# Mutating a nanobody against a Gordonia SnoaL-like protein

Our target is a SnoaL-like domain-containing protein from Gordonia: MSSPASTTLVDSFYAAYNEHAAAVAAGLYAADGLHRDLASGVTASGRDEIARSLAGFVSRMGNARWAVTELLGRDDRFAVHYELTGEWALRDGDVCPVRLPGIHVFILGDGMIRETMDFWSSAEFVRQIGGV

Our starting nanobody, numbered sequentially along its chain: QVQLVETGGGLVQPGGSLKLSCAASGSSLILYDVGWYRQAPGKQRELVATMDVLGRSKSEDSVKGRFTISRDNAKNTVYLQMNSLKPEDTAVYYCNADHLLYPGVQYWGQGTQVTVSS

A model of the two together, with the target as the first chain:
Amino acid sequence: MSSPASTTLVDSFYAAYNEHAAAVAAGLYAADGLHRDLASGVTASGRDEIARSLAGFVSRMGNARWAVTELLGRDDRFAVHYELTGEWALRDGDVCPVRLPGIHVFILGDGMIRETMDFWSSAEFVRQIGGV
Amino acid sequence: QVQLVETGGGLVQPGGSLKLSCAASGSSLILYDVGWYRQAPGKQRELVATMDVLGRSKSEDSVKGRFTISRDNAKNTVYLQMNSLKPEDTAVYYCNADHLLYPGVQYWGQGTQVTVSS
């Protein structure tokens, strides 16, 4: 069963993500916190890297929005099923809408996020932006 | 997080062919734009060919029609087929991977020497 403080932290994460407030989102992490994007293979370690990673991502994914579909877990571990929507800028200048389901796994501790793992499909992303 | 290792360089006569390979480890290249660059003695590193994540390729004018970039994501490998080689193609060839999603995330290989000489 989720505690109110733990689910508040997850809610704050998506609020910051959806505002594209990279520094606010990174501030929810422990100083040595990790964000692991498992489809892309990029790991950000520490608040500065985490902020830069989100800022970089939203600079490329226009109007990025994570809509939470379901939250599972309790105590210090949660799996959040989300749907990411946005507009991908192709190198030729065209814009491609994307809709990508995924899962964030949160590992919490001491009132902070210690680690997030982001599970999504790179193959589905490539399919959507390529029209194939 | 990605390591790139080029192989396939060597000494070849003018008019000959070589195929370079760039094997990636640590992470998949599926979300990377990839490219081949070269640096001849006394010159700046220059772009040779690119391939985006969608498989769309482009070769620079100096090698157009002679060099073809390809990729095999299942083998996590990028290739450069080099045909009709000329002495001016002599250079160290480098593989590059540039992450599509995260600006500034980019990796280079150590390079492989190609020498075109009689």
């Amino acid at each position: 069963m989720s505690s109110p403080a733990s689910t508040t932290l997850v809610d704050s994460f998506y609020a910051a993500y959806n505002e594209h407030a990279a520094a606010v989102a990174a501030g929810l992490y422990a100083a040595d916190g990790l964000h692991r994007d498992l489809a892309s293979g990029v790991t950000a370690s520490g608040r500065d890297e985490i902020a830069r990673s989100l800022a970089g991502f939203v600079s490329r994914m226009g109007n990025a929005r994570w809509a939470v579909t379901e939250l599972l877990g309790r105590d210090d571990r949660f799996a959040v099923h989300y749907e990411l929507t946005g507009e991908w800028a192709l190198r030729d200048g065209d814009v491609c809408p994307v809709r990508l389901p995924g899962i964030h796994v949160f590992i919490l501790g001491d009132g902070m996020i210690r680690e997030t793992m982001d599970f999504w499909s790179s193959a589905e992303f490539v399919r959507q932006i390529g029209g194939v | 997080q990605v390591q790139l290792v080029e192989t396939g360089g060597g000494l070849v006569q003018p008019g000959g062919s070589l195929k370079l390979s760039c094997a990636a480890s640590g992470s998949s290249l599926i979300l990377y734009d990839v490219g081949w660059y070269r640096q001849a003695p006394g010159k700046q590193r220059e772009l040779v060919a690119t391939m985006d994540v969608l498989g769309r390729s482009k070769s620079e004018d100096s090698v157009k029609g002679r060099f073809t970039i390809s990729r095999d994501n299942a083998k996590n490998t990028v290739y450069l087929q080099m045909n009709s080689l000329k002495p001016e193609d002599t250079a160290v060839y480098y593989c590059n991977a540039d992450h599509l999603l995260y600006p500034g995330v980019q990796y280079w290989g150590q390079g492989t020497q190609v020498t075109v000489s009689s």

Every structure and binding outcome here is a computed prediction, with no experimental measurement behind it.

1. We begin with S27R/L31H/L54I. In CDR1, S27 grazes the target's S40 and G41, while L31 sits against its S40, W120, S122 and F125. In CDR2, L54 rests on target I129 and G130. The predicted consequence is greatly weakened binding. No reliable complex emerges, so the starting design remains our template, the best design so far. Polar histidine may suit the aromatic patch around L31 poorly, but any of the three mutations could be responsible.

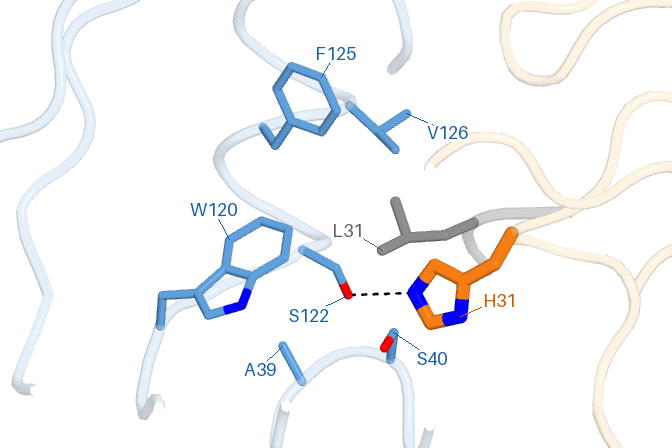
L31H is shown near target S40, W120, S122 and F125, with the old side chain gray, the new one orange and the target's residues blue. These views use one predicted model apiece and draw its polar contacts as dashes; the text follows the consensus of the predictions, so the two can differ.

2. Next comes D33S/Y102R/P103L. D33 in CDR1 forms a salt bridge with target R91. In CDR3, Y102 hydrogen-bonds to target D37 and lies against D37, V42, S53 and F57, while P103 meets target G56 and R60. Were the binder to take on these mutations, the expected result would be a large loss of binding. The variant has no convincing placement, and we keep the template. Trading a packed aromatic ring for a flexible, charged chain is one plausible cause.

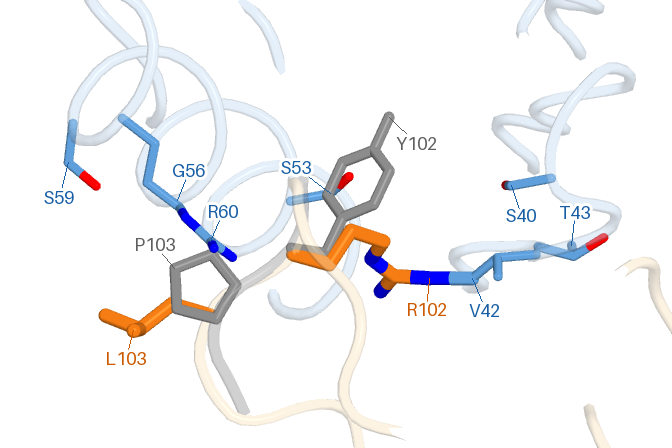
Y102R and P103L appear with target V42, S53, G56 and R60.

3. Now take L31E/Y32Q/V53I. L31 lies on the patch around target W120 and F125, its neighbor Y32 has no stable contact, and V53 in CDR2 just brushes target V126 and I129. Predicted affinity for the target worsens sharply. There is no dependable bound structure, and the template stands. Burying a carboxylate against aromatic rings is usually costly, which makes L31E the likeliest suspect.

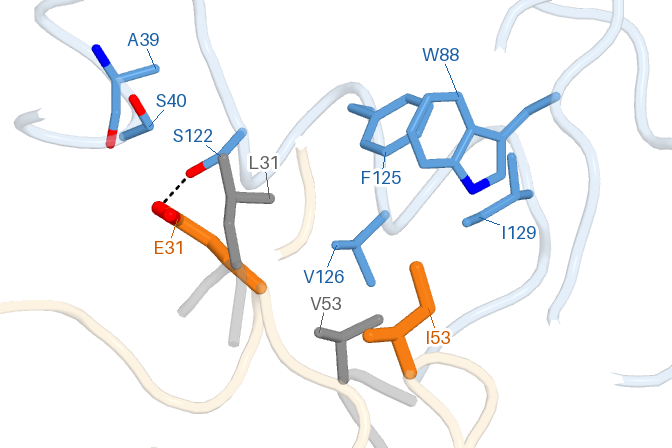
L31E and V53I are drawn with target S40, F125, V126 and I129.

4. In L31Y/P103A, the same CDR1 leucine changes along with the CDR3 proline that leans on target G56 and R60. The computed consequence is much weaker binding. With no trustworthy complex, we stay with the template. Tyrosine may be too bulky for the leucine's site, or losing proline may loosen CDR3; this trial cannot separate the two.

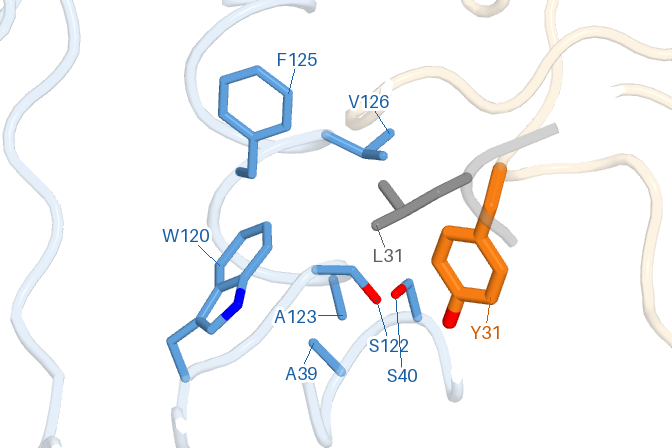
L31Y is shown beside target S40, W120, S122 and F125.

5. L100M/L101I alters adjacent CDR3 residues. L100 touches target W88 and hydrogen-bonds through its backbone to target R60, while L101 nestles among the target's F57, W88, W120 and F125. With this pair, we would expect essentially no change in binding. I101 reaches the same rings, and M100 keeps its contacts while adding target F125 and I129, though the binder's P103 loses touch with R60. Similar hydrophobic side chains seem acceptable here, but the template is unchanged.

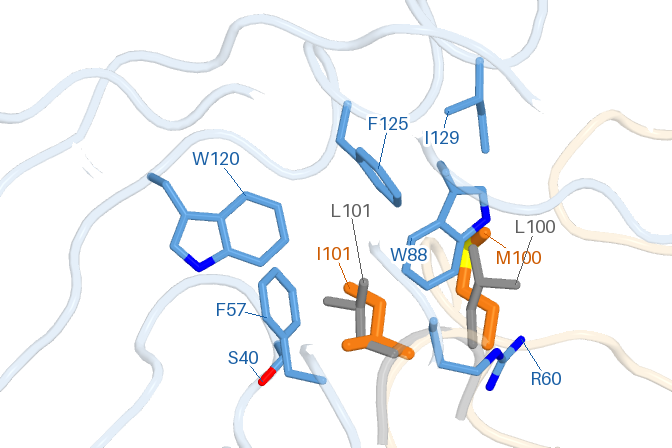
L100M and L101I appear among target F57, R60, W88, W120 and F125.

6. Consider H99Q, at a CDR3 residue that rests on target V42. Modelled affinity improves, and H99Q joins the template. Glutamine still meets V42, so the local contact does not explain the gain. Over in CDR2, the binder's D52 gains a salt bridge with target R91, and its R56 comes close to that same positive charge. The benefit may therefore be indirect, through a small shift in how the loops sit.

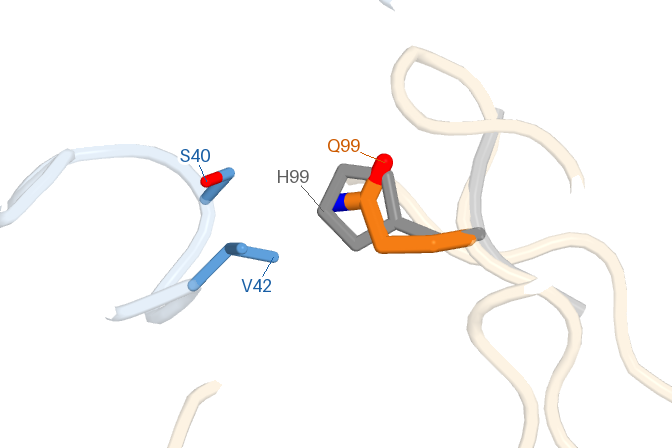
H99Q is shown next to target S40 and V42.

7. We turn to I30M/L31F/L101I. In CDR1, I30 contacts target S122 and A123, and L31 covers target S40, W120, S122 and F125. L101 occupies the aromatic pocket lined by target F57, W88, W120 and F125. The predicted consequence is severely weakened binding. No credible complex forms, and we drop these mutations. Because L101I is tolerated alongside L100M in trial 5, suspicion falls on the CDR1 pair, perhaps on the larger ring at position 31.

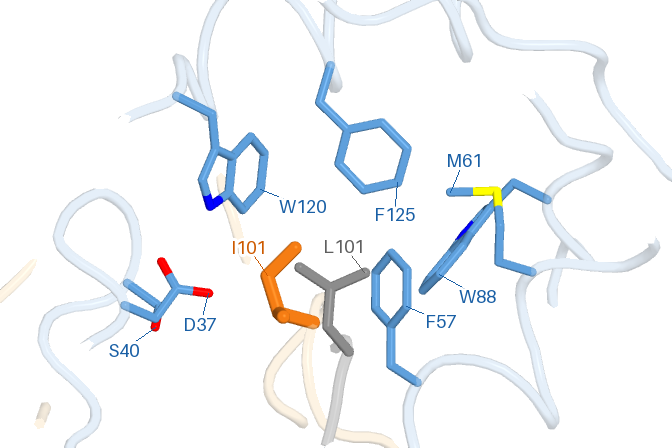
L101I is drawn with target F57, M61, W88, W120 and F125.

8. Y32R/D33S lies within CDR1. In the current template, Y32 hydrogen-bonds to the backbone of target S40, and D33 pairs with target R91. Were the binder to adopt both mutations, the modelled result would be a major loss of binding. Its position on the target becomes uncertain, so the template stays. Adding a positive charge while removing a negative one may be unfavorable near R91, and losing the tyrosine could also matter.

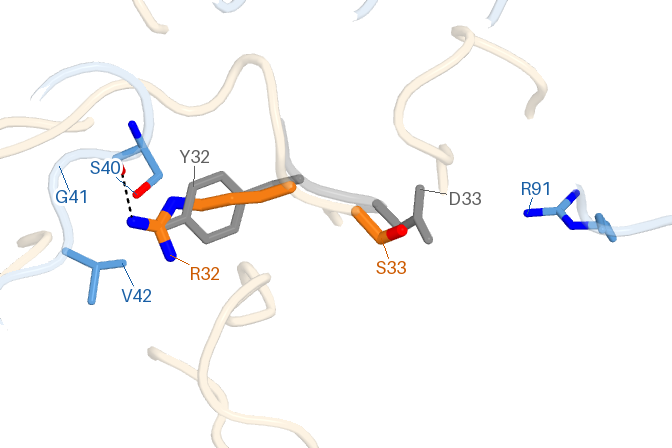
Y32R and D33S appear with target S40, G41, V42 and R91.

9. Here is S27T/L54E/L100Q. S27 skims target S40 and G41, and L54 lies on target I129 and G130. L100 has its backbone bond to target R60 and now touches both W88 and F125. Computed affinity worsens, and we retain the template. Yet polar contacts multiply: T27 bonds to the S40 backbone, E54 makes a salt bridge with R60 and a hydrogen bond to W88, and Q100 bonds to target R60 and R91. Elsewhere the binder's R56 pairs with target D92, but its D52 loses target R91 and its Q99 leaves target V42. Possibly the new bonds cannot repay those losses and the cost of stripping water from polar groups.

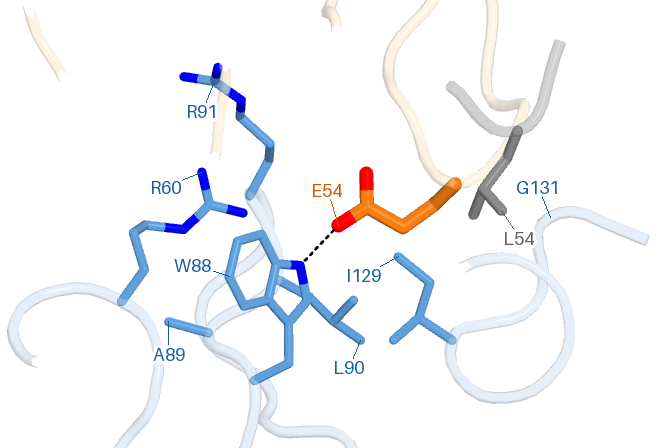
L54E is shown with target R60, W88, L90 and I129.

10. R56N/K58D takes us to CDR2, where R56 sits near the like-charged target R91 and K58 makes no lasting contact. The predicted consequence is strengthened binding, and both mutations enter the template. N56 lies against R91, while D58 has no stable partner. Making this loop less positive probably relieves repulsion from the target's arginine, although we cannot credit either mutation alone.

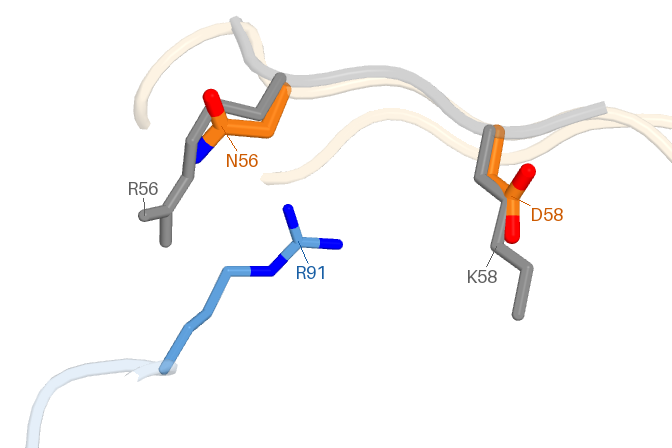
R56N and K58D are drawn with target R91.

11. G55D replaces a CDR2 glycine that has no persistent contact with the target. Were the binder to take it on, predicted binding would stay about the same. The aspartate finds no partner either, and we do not carry it forward. Extra negative charge in this loop apparently does not help at every position.

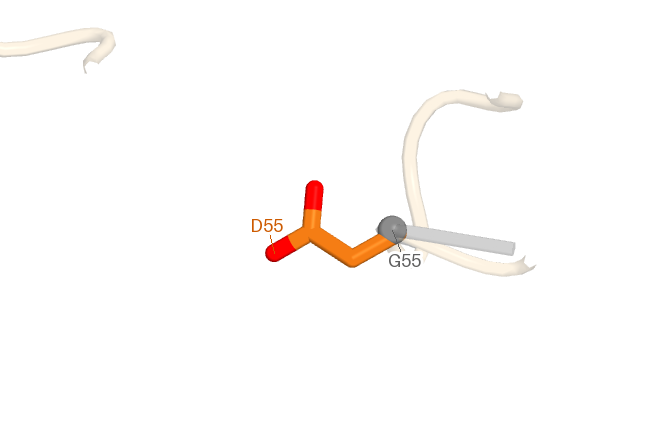
G55D is shown with no target residue close enough to draw.

12. Now L101G, at the CDR3 leucine surrounded by target F57, W88, W120 and F125. Expected affinity falls steeply. No well-defined complex remains, and the template keeps its leucine. Here a single mutation accounts for the effect. Glycine presumably leaves the aromatic pocket empty, and it may also make the loop more flexible.

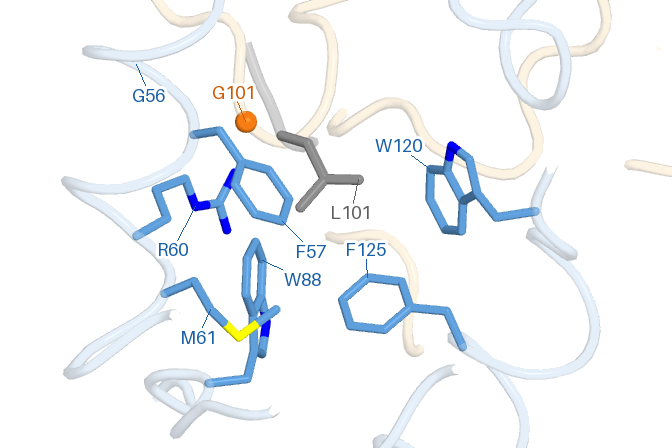
L101G appears amid target F57, M61, W88, W120 and F125.

13. Next is Y32N/L101Y/Y102H. Y32 bonds to the backbone of target S40, and L101 fills the aromatic pocket. Y102 bonds to target D37 while lying against D37, S40, V42, S53 and F57. The modelled consequence is weakened binding, so the template holds. N32 loses its contact, and Y101 meets F57, W120 and F125 but no longer W88. H102 bonds to D37 and S40 but gives up S53 and F57. Poorer CDR3 packing may outweigh new contacts from the binder's S27 and V105 to target S40 and V42, respectively.

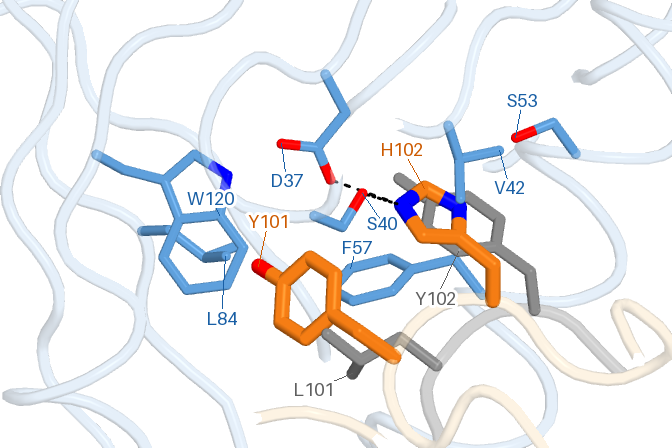
L101Y and Y102H are shown with target D37, S40, V42, F57 and W120.

14. Y102F concerns just the hydroxyl of that CDR3 tyrosine, which bonds to target D37 as the ring rests among S40, V42, S53 and F57. With this mutation, the predicted result would be weaker binding. Phenylalanine retains all the same packing partners and lacks only the hydrogen bond. That strongly suggests the bond to D37 contributes, and tyrosine stays in the template.

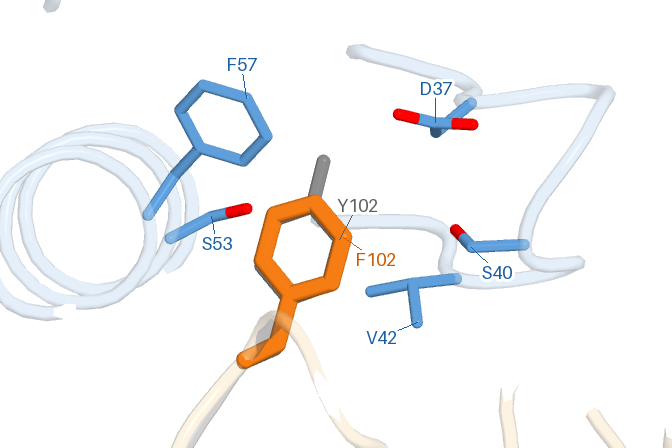
Y102F is drawn beside target D37, S40, V42, S53 and F57.

15. Take S27D/L100R/L101E. S27 lightly contacts target S40 and G41, L100 engages target R60, W88 and F125, and L101 sits in the aromatic pocket. Predicted affinity worsens dramatically. The binder cannot be placed reliably, and we keep the template. A charge in the hydrophobic pocket is a likely cause, consistent with that position's sensitivity in trial 12. The new arginine might also repel target R60.

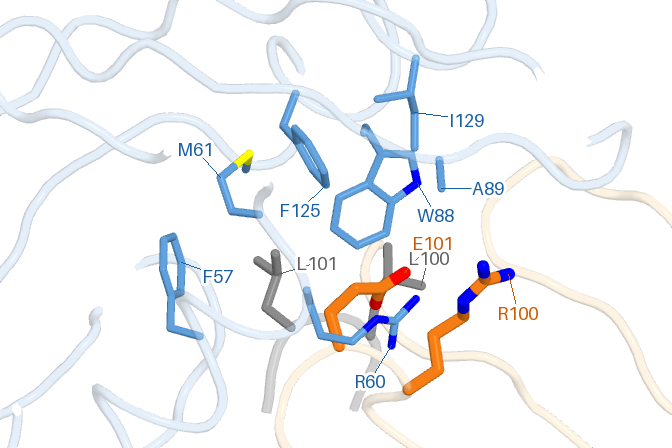
L100R and L101E, laid onto the template's pose, appear with target F57, R60, W88 and F125.

16. S27A/Y102H pairs the CDR1 serine at the edge of target S40 and G41 with the CDR3 tyrosine that bonds to target D37 and reaches across to F57. The computed consequence is weakened binding, and neither mutation is kept. A27 grazes the same residues, and the binder's Q1 gains a bond to the backbone of target T43. H102 hydrogen-bonds to target D37 and S53, but its packing shrinks to V42 alone. Together with trial 14, this suggests that position 102 needs both the hydrogen bond and the larger ring.

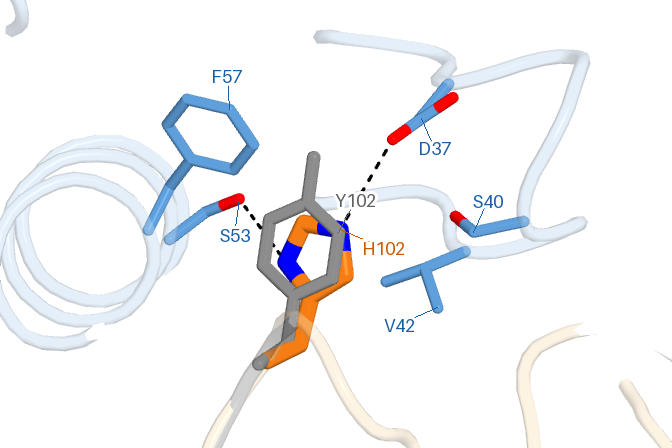
Y102H is shown among target D37, S40, V42, S53 and F57.

17. Now consider L29I/D33T/L100I. In this template, neither L29 nor D33 in CDR1 holds a stable contact, despite D33's earlier pairing with target R91. L100 in CDR3 bonds through its backbone to target R60 and touches W88 and F125. Were the binder to take on all three, the predicted result would be an improvement in binding, so they enter the template. I29 and T33 make no lasting contact, and I100 keeps R60 and W88 but loses F125. Meanwhile the binder's D58 gains a salt bridge with R91. That bridge may explain the gain, though we cannot say which mutation brings it about.

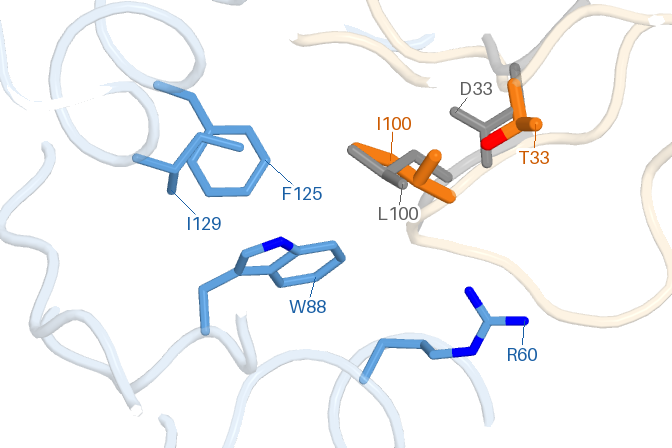
L100I and D33T are drawn with target R60, W88, F125 and I129.

The best design overall carries L29I/D33T/R56N/K58D/H99Q/L100I. It is predicted to bind far better than the starting nanobody, and its interface is modelled with confidence.

Its sequence is: QVQLVETGGGLVQPGGSLKLSCAASGSSIILYTVGWYRQAPGKQRELVATMDVLGNSDSEDSVKGRFTISRDNAKNTVYLQMNSLKPEDTAVYYCNADQILYPGVQYWGQGTQVTVSS

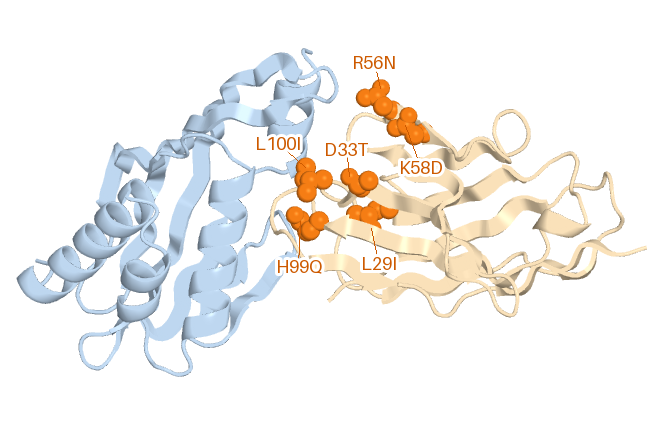
The whole final complex is shown with the target pale blue, the binder pale orange and the side chains that differ from the start as orange spheres.

So what does this target want from a binder? The predictions most clearly favor two CDR3 anchors. Position 101 suits leucine, or perhaps isoleucine, in the pocket of target F57, W88, W120 and F125. Position 102 suits tyrosine, which combines broad packing with a hydrogen bond to target D37. Beside them, the predictions favor glutamine over histidine at 99, and a hydrophobic residue at 100 that rests on target W88 while its backbone bonds to R60.

In CDR1 they favor keeping L31 against target W120 and F125, although every replacement there comes with other mutations. The same caution applies to keeping the binder's I30, Y32, L54 and P103. Around target R91 they favor a less positive CDR2, with asparagine at 56 and aspartate at 58.

The predictions argue against emptying the aromatic pocket, putting charged or bulky residues in place of L31 or L101, and bringing positive charge toward R91. They also give no reason to trade hydrophobic packing for extra hydrogen bonds.